Target, a death domain-containing protein from Oncorhynchus: MDSSMYLYDVPPVLMEKFCKIIDSGDDSLGWRGLAARIVPSWTEVRRAERLEAIGKSPTRELIWSWAQQNKTVGDLVKVLEDMAHGRLLVMS
Starting binder, a nanobody numbered sequentially from its first residue: QVQLVESGGGLVQAGGSLRLSCAASGSILLPLVMGWYRQAPGKQRELVAAINVLGIIEYADSVKGRFTLSRDNAKNTVYLQMNSLKPEDTAVYYCNVEDVENYWGQGTQVTVSS

Computed backbone of the complex, before any changes:
């Protein structure tokens, strides 16, 4: 695992597979659990909801926005571990 | 280049235990799924146990309660603890990692004698 790789550098095919896993997850282990930890605003959650309603990936939207803050694979893994353990990280 | 190094197979008496290990090395970016499949002679390869990026583990019904999958993310390594082994568990066990592509190990033979 290359934990220092920026999310915007992750190969698209791998990101698509990742997004499918998260988009298929239940509330706290799906895109809503991810959103609770990485997005600061209601507006971004609403946008992700609208994307889901038209058959697009809410996870892709959330990850793309978060990646613009220079987040890495390591940052993502840490969030996923917190989701698996039921912890809530407040993003600043 | 990705390499999967399997170890821990062998011959064991029924009721015995084995622990399989699979260490992934090379260009693994984000292991979405890691786990074990097995193939007995004349049968199709079947899932034994797998863990995904969220830590959700799936077991084949035939091994539930007897086999335990675990993972060390720091080492890109997955382990299969196999207890209460039965002759029906005899197979070649293959490590699988899903990243950019699906990668497979060479397989390790597990033989359970009655």
């Amino acid at each position: 695992m290359d934990s220092s790789m920026y999310l915007y550098d992750v190969p698209p095919v791998l990101m698509e597979k990742f997004c499918k896993i998260i988009d298929s997850g239940d509330d706290s282990l799906g895109w809503r659990g991810l959103a609770a930890r990485i997005v600061p605003s209601w507006t971004e959650v609403r946008r992700a909801e609208r994307l889901e309603a038209i058959g697009k990936s809410p996870t892709r939207e959330l990850i793309w926005s978060w990646a613009q803050q220079n987040k890495t694979v390591g940052d993502l893994v840490k969030v996923l571990e917190d989701m698996a353990h039921g912890r809530l990280l407040v993003m600043s | 280049q990705v390499q999967l190094v399997e170890s821990g197979g062998g011959l064991v008496q029924a009721g015995g235990s084995l622990r399989l290990s699979c260490a992934a090395s090379g260009s693994i970016l984000l292991p979405l799924v890691m786990g074990w499949y097995r193939q007995a002679p004349g049968k199709q390869r079947e899932l034994v146990a797998a863990i995904n990026v969220l830590g959700i583990i799936e077991y084949a019904d035939s091994v539930k309660g007897r086999f335990t999958l675990s993972r060390d993310n720091a080492k890109n390594t997955v382990y299969l603890q196999m207890n209460s082994l039965k002759p029906e568990d005899t197979a070649v066990y293959y490590c699988n990692v899903e990243d950019v592509e699906n990668y497979w190990g060479q397989g390790t033979q597990v033989t359970v004698s009655s």

Nothing here was measured in a lab: the structures are models, and each effect on binding was called from how favorably a structure prediction model scored the interface.

## Trial 1: V100->Y

The first candidate carried a single substitution, V100->Y, in the third binding loop (CDR3). Introducing V100->Y was predicted to lower binding to the target, and by a large margin. In the starting design, the binder's V100 rested its side chain against the target's L14, while its backbone hydrogen-bonded to the target's K17. With tyrosine there, the model could not settle on a reliable placement for the residue, so no new contacts can be read. A likely reason is size: tyrosine is much bulkier than valine and carries a polar hydroxyl into a spot that had held a small, greasy side chain. The starting design remained the running best.

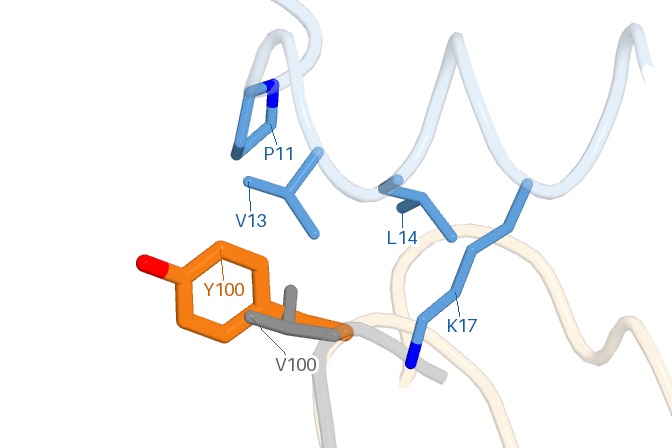
Close-up of V100->Y near target residues P11, V13, L14 and K17, with the old side chain in gray, the new one in orange and the target's residues in blue. Throughout, dashed lines are the polar contacts of just the one model drawn; a bond that most other predictions lack is treated as absent in the text.

## Trial 2: N52->D

The next candidate changed the second binding loop (CDR2) with N52->D. Incorporating N52->D was not expected to alter affinity. The binder's N52 sat at the margin of the interface, with only a slight touch on the target's I21, and D52 made the same slight touch. Asparagine and aspartate are nearly the same size, so the swap mainly added a negative charge. With so little contact at this position, that charge probably had nothing close by to help or hurt. The running best was kept without the substitution.

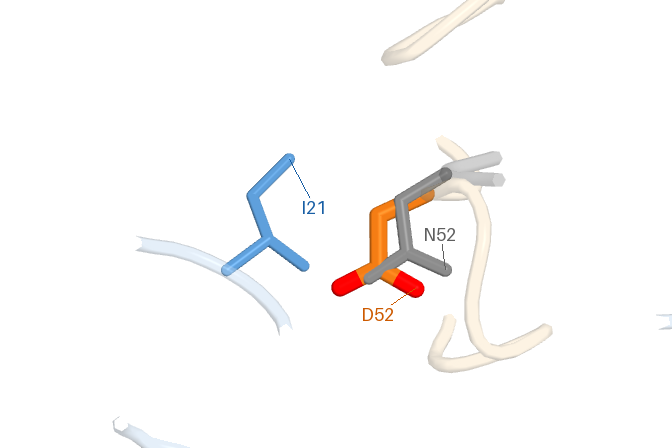
Close-up of N52->D beside target residue I21.

## Trial 3: L30->V

This candidate carried L30->V, in the first binding loop (CDR1). Scoring L30->V suggested much poorer predicted binding to the target. In the running best, the binder's L30 nestled against L14 and F18, two hydrophobic residues on the target's helices. For V30 the model gave no dependable position. Both side chains are hydrophobic, so polarity is not the issue. Valine is shorter, however, and it may not have filled the space that leucine did. The size of the drop seems large for such a modest trim, and the contacts do not fully account for it. The substitution was dropped.

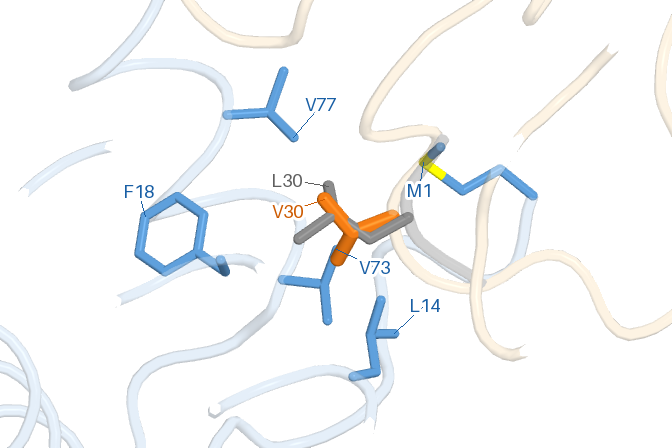
Close-up of L30->V with target residues M1, L14, F18, V73 and V77.

## Trial 4: D99->S

Here the substitution was D99->S, in CDR3. The D99->S variant was predicted to be no different from the running best in binding. The binder's D99 reached the target through its backbone, which hydrogen-bonded to K17, and S99 kept that bond. Since the side chain was not what made the contact, replacing a charged one with a small polar one plausibly cost little. There were small shifts elsewhere: the binder's L29 picked up a contact with the target's V73, while I28 lost its backbone-to-backbone hydrogen bond with M1. The running best stayed as it was.

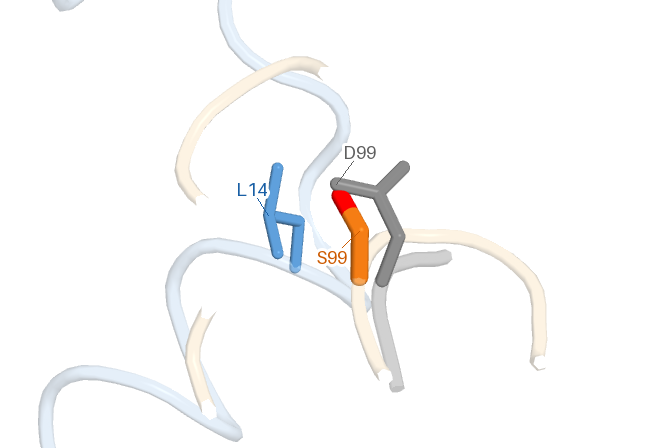
Close-up of D99->S near target residue L14.

## Trial 5: N52->Y

This candidate returned to CDR2 with N52->Y. The verdict on N52->Y was reduced binding, as predicted. Where the binder's N52 had lightly touched the target's I21, the model could not place Y52 with any confidence. Tyrosine is far larger than asparagine, and the extra bulk may have been hard to fit at this edge of the interface. Aspartate, close to asparagine in size, had caused no such loss at the same position. The running best carried on with N52.

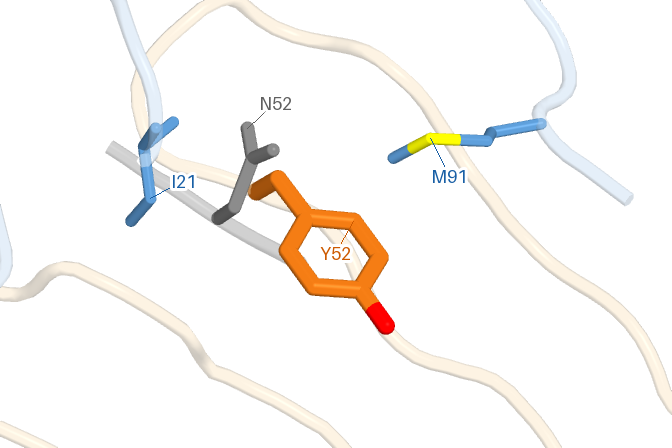
Close-up of N52->Y with target residues I21 and M91.

## Trial 6: D99->Y

The substitution this time was D99->Y, again in CDR3. D99->Y appeared to have no effect on predicted binding to the target, although the contacts changed considerably. The backbone hydrogen bond from D99 to the target's K17 was gone, and Y99 instead laid its side chain against M1 and L14. In CDR1, the binder's L29 gave up P11 and L14 but gained D2 and V73, and I28 lost its backbone bond with M1. Tyrosine's large aromatic ring can make hydrophobic contacts that aspartate cannot, and these may have offset what was lost. The running best was unchanged.

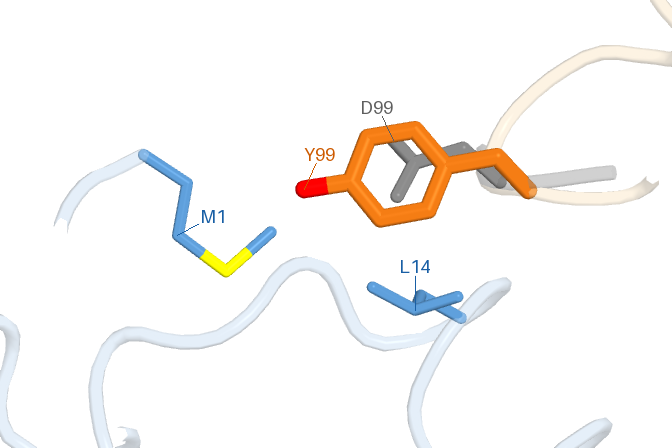
Close-up of D99->Y with target residues M1 and L14.

## Trial 7: D99->M

A third candidate at this CDR3 position carried D99->M. Introducing D99->M was predicted to leave binding to the target intact. M99 preserved the backbone hydrogen bond to the target's K17, just as S99 had. Two contacts disappeared elsewhere: the backbone bond between the binder's I28 and the target's M1, and the packing of V100 on L14. Polar, aromatic and now flexible hydrophobic side chains had all left the prediction level, which suggests that the identity of the side chain at 99 matters little. D99 stayed in the running best.

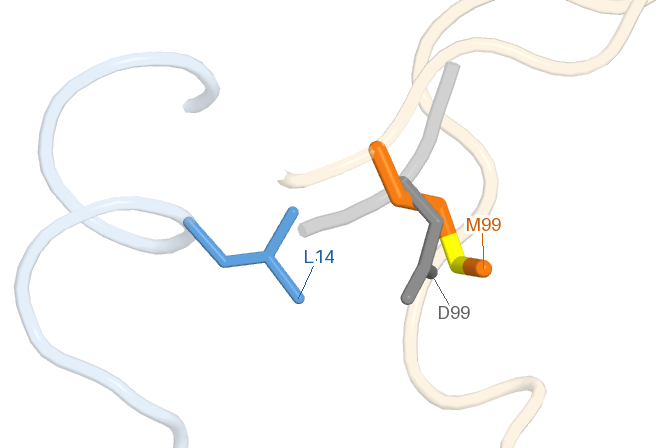
Close-up of D99->M near target residue L14.

## Trial 8: I56->L

This candidate carried I56->L, in CDR2. Incorporating I56->L was not predicted to alter affinity. The binder's I56 pressed against L29, a hydrophobic residue in one of the target's loops, and L56 did the same. Isoleucine and leucine have the same atoms in a different branching pattern, so a simple greasy contact like this one could plausibly be made by either. No other contact changed. The running best kept its isoleucine.

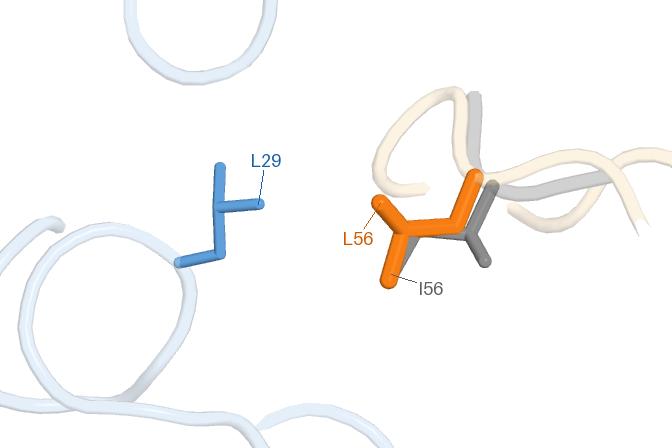
Close-up of I56->L against target residue L29.

## Trial 9: N52->Q

The substitution here was N52->Q, back in CDR2. Scoring N52->Q suggested poorer predicted binding to the target. The contacts give little help in explaining this: Q52 brushed the target's I21 just as lightly as N52 had, and nothing else was seen to change. Glutamine has the same amide group as asparagine on a longer side chain. Taken with the earlier candidates at 52, this hints that side chains longer or bulkier than asparagine are poorly suited to the position, but that is only an inference. The substitution was not carried forward.

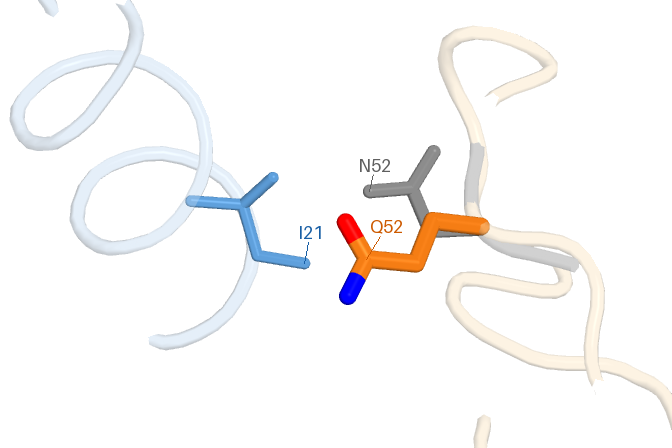
Close-up of N52->Q beside target residue I21.

## Trial 10: L54->P

This candidate carried L54->P, in CDR2. The L54->P variant was predicted to be a weaker binder than the running best. The binder's L54 had packed against the target's I21, I22 and L29, and P54 still touched all three, so the loss does not show at the position itself. Elsewhere, the framework residue N73 gained a contact with the target's E81, but D99 lost its backbone hydrogen bond to K17. Proline is rigid and restricts the backbone, which may have disturbed the loop, though the contacts do not prove it. L54 was retained.

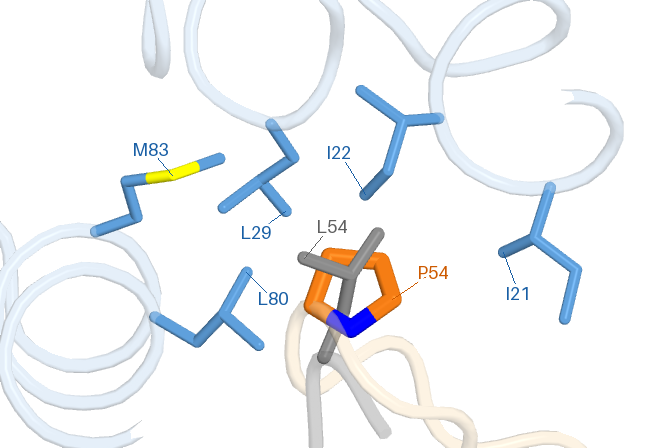
Close-up of L54->P with target residues I21, I22, L29, L80 and M83.

## Trial 11: L32->Y

The next substitution was L32->Y, in CDR1. The verdict on L32->Y was greatly reduced binding, again as a prediction. In the running best, the binder's L32 was the most connected side chain in CDR1, touching L14, K17, F18 and I21 on the target. The model found no trustworthy position for Y32. Tyrosine is larger than leucine and has a polar hydroxyl, a probable poor match for a snug and mostly hydrophobic setting. L32 was kept.

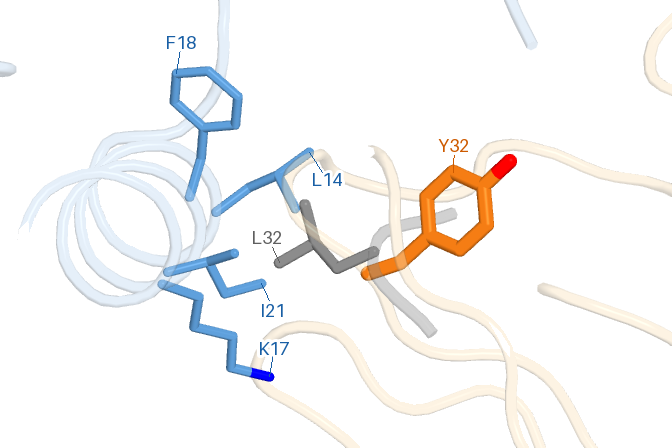
Close-up of L32->Y, laid onto the earlier design's pose, with target residues L14, K17, F18 and I21.

## Trial 12: L54->V

This candidate revisited CDR2 with L54->V. L54->V appeared to improve predicted binding to the target. The contact list would not have suggested it: V54 touched only L29, where L54 had also reached I21 and I22, and the neighboring V53 lost its contact with I21. Valine is smaller than leucine but still hydrophobic, so it may have sat more comfortably against L29. Even so, the contacts leave the gain largely unexplained. The substitution was accepted, and the running best now carried V54.

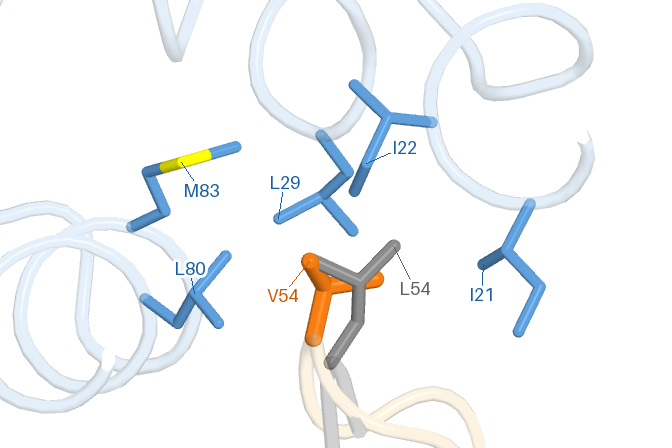
Close-up of L54->V with target residues I21, I22, L29, L80 and M83.

## Trial 13: E98->W

Built on the V54 design, this candidate carried E98->W, in CDR3. Introducing E98->W was predicted to lower binding to the target by a large margin. The binder's E98 had formed a salt bridge with the target's K17, a pairing of negative and positive charge. Tryptophan has no charge to offer a lysine and is much bulkier, and the model could not position W98 with confidence. Losing the charge pairing is the likeliest reason, with bulk perhaps adding to it. The running best kept E98.

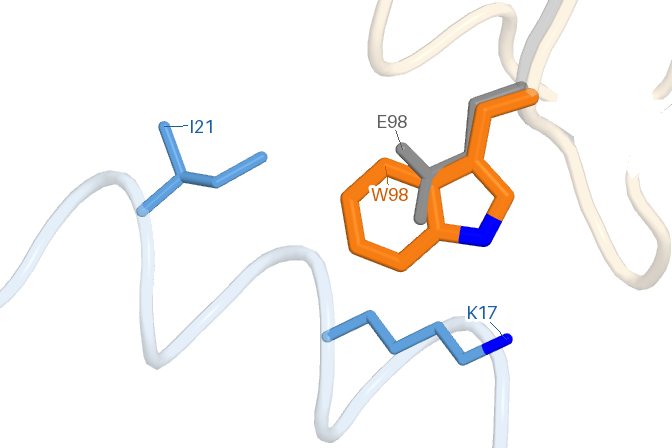
Close-up of E98->W with target residues K17 and I21.

## Trial 14: L29->I

The substitution was L29->I, in CDR1. Incorporating L29->I was predicted to boost affinity. I29 held on to all the packing L29 had made, against the target's M5, P11 and L14, and added a backbone-to-backbone hydrogen bond with D2. Other contacts appeared around it: the binder's L30 reached V73, N73 packed on V77, and the side chain of N76 hydrogen-bonded to the backbone of M1. Isoleucine is as hydrophobic as leucine but shaped differently, and that shape may have let the loop settle closer to the target. The substitution was accepted, so the running best now carried both V54 and I29.

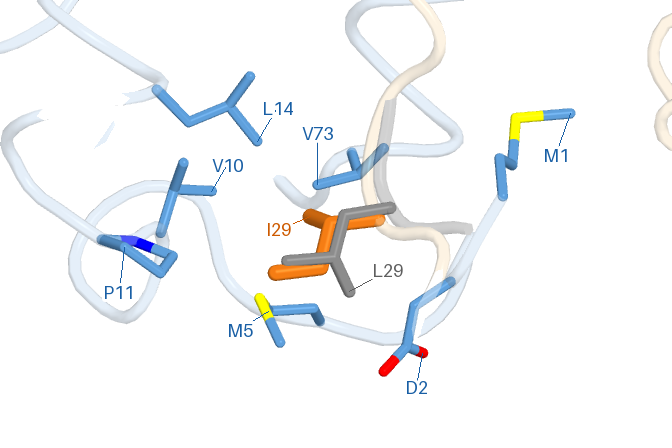
Close-up of L29->I with target residues M1, D2, M5, V10, P11, L14 and V73.

## Trial 15: I28->P

This candidate added I28->P, next door in CDR1. Scoring I28->P suggested poorer predicted binding to the target. At this stage the binder's I28 shared a backbone-to-backbone hydrogen bond with the target's D2. P28 was modelled with such bonds to both M1 and D2, so the position itself seemed to lose nothing. The one recorded loss was the packing of N73 on V77. Proline's stiffness may have strained the loop, but the contacts do not settle the matter. I28 stayed.

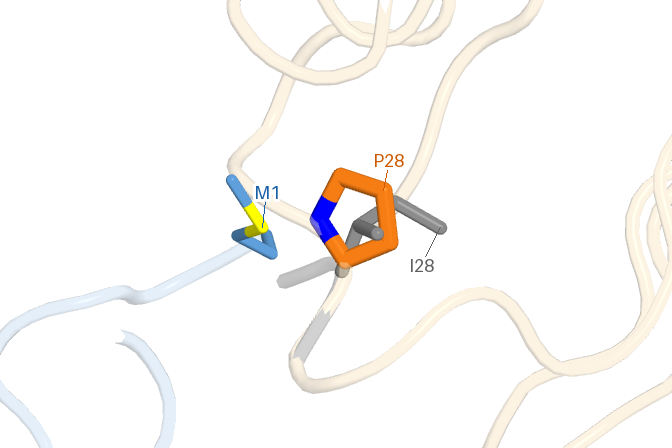
Close-up of I28->P near target residue M1.

## Trial 16: E98->A

The substitution here was E98->A, in CDR3. The E98->A variant was predicted to be a weaker binder than the running best. A98 made no lasting contact with the target, so the salt bridge to K17 was gone, and the backbone hydrogen bond from D99 to K17 went with it. N73 also lost its contact with V77, while I28 gained packing and a backbone bond with M1. Alanine is small and uncharged, so bulk cannot be blamed here. The missing negative charge is the more probable cause. The running best was left unchanged.

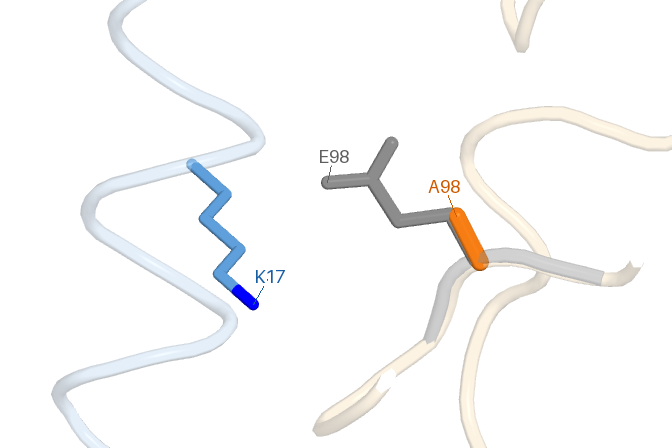
Close-up of E98->A with target residue K17.

## The overall best

The overall best was the starting nanobody with two substitutions, L54->V and L29->I. It was predicted to bind far better than the starting design.

Final binder: QVQLVESGGGLVQAGGSLRLSCAASGSIILPLVMGWYRQAPGKQRELVAAINVVGIIEYADSVKGRFTLSRDNAKNTVYLQMNSLKPEDTAVYYCNVEDVENYWGQGTQVTVSS

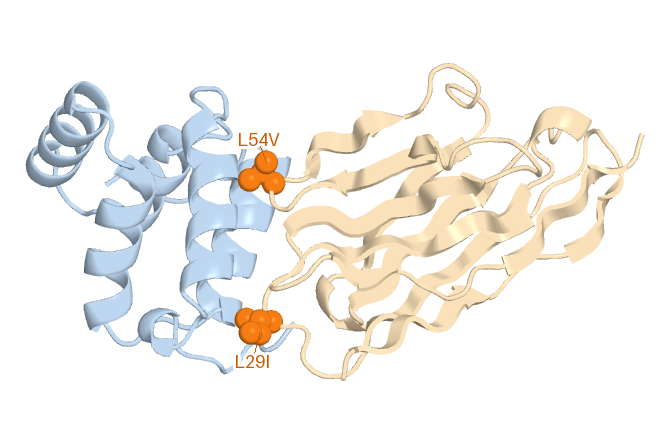
The whole final complex, with the target in pale blue, the binder in pale orange and the side chains that differ from the start shown as orange spheres.

## What this target wants from a binder

The predictions favor a hydrophobic CDR1 laid against the target's helix residues L14, F18 and I21 and its loop residues M5 and P11. Leucine is the safest choice at 30 and 32, where valine and tyrosine respectively were costly. Isoleucine was preferred at 29, and proline at 28 is best avoided.

In CDR2, the target's L29 calls for compact hydrophobic partners. Valine did best at 54, where proline did worse, and isoleucine or leucine served equally at 56. At 52, asparagine or aspartate was tolerated, while glutamine and tyrosine were not.

In CDR3, the target's K17 favors a negative charge at 98, since both uncharged replacements lost ground. Position 99 is forgiving: serine, tyrosine and methionine all matched aspartate. Position 100 favors a small hydrophobic residue such as valine over tyrosine.

Contact counts alone are a poor guide. L54->V touched less of the target yet was predicted to bind better, and L54->P kept its contacts yet was predicted to bind worse. The gain from L29->I was seen only with V54 already in place, so its value in other backgrounds is untested.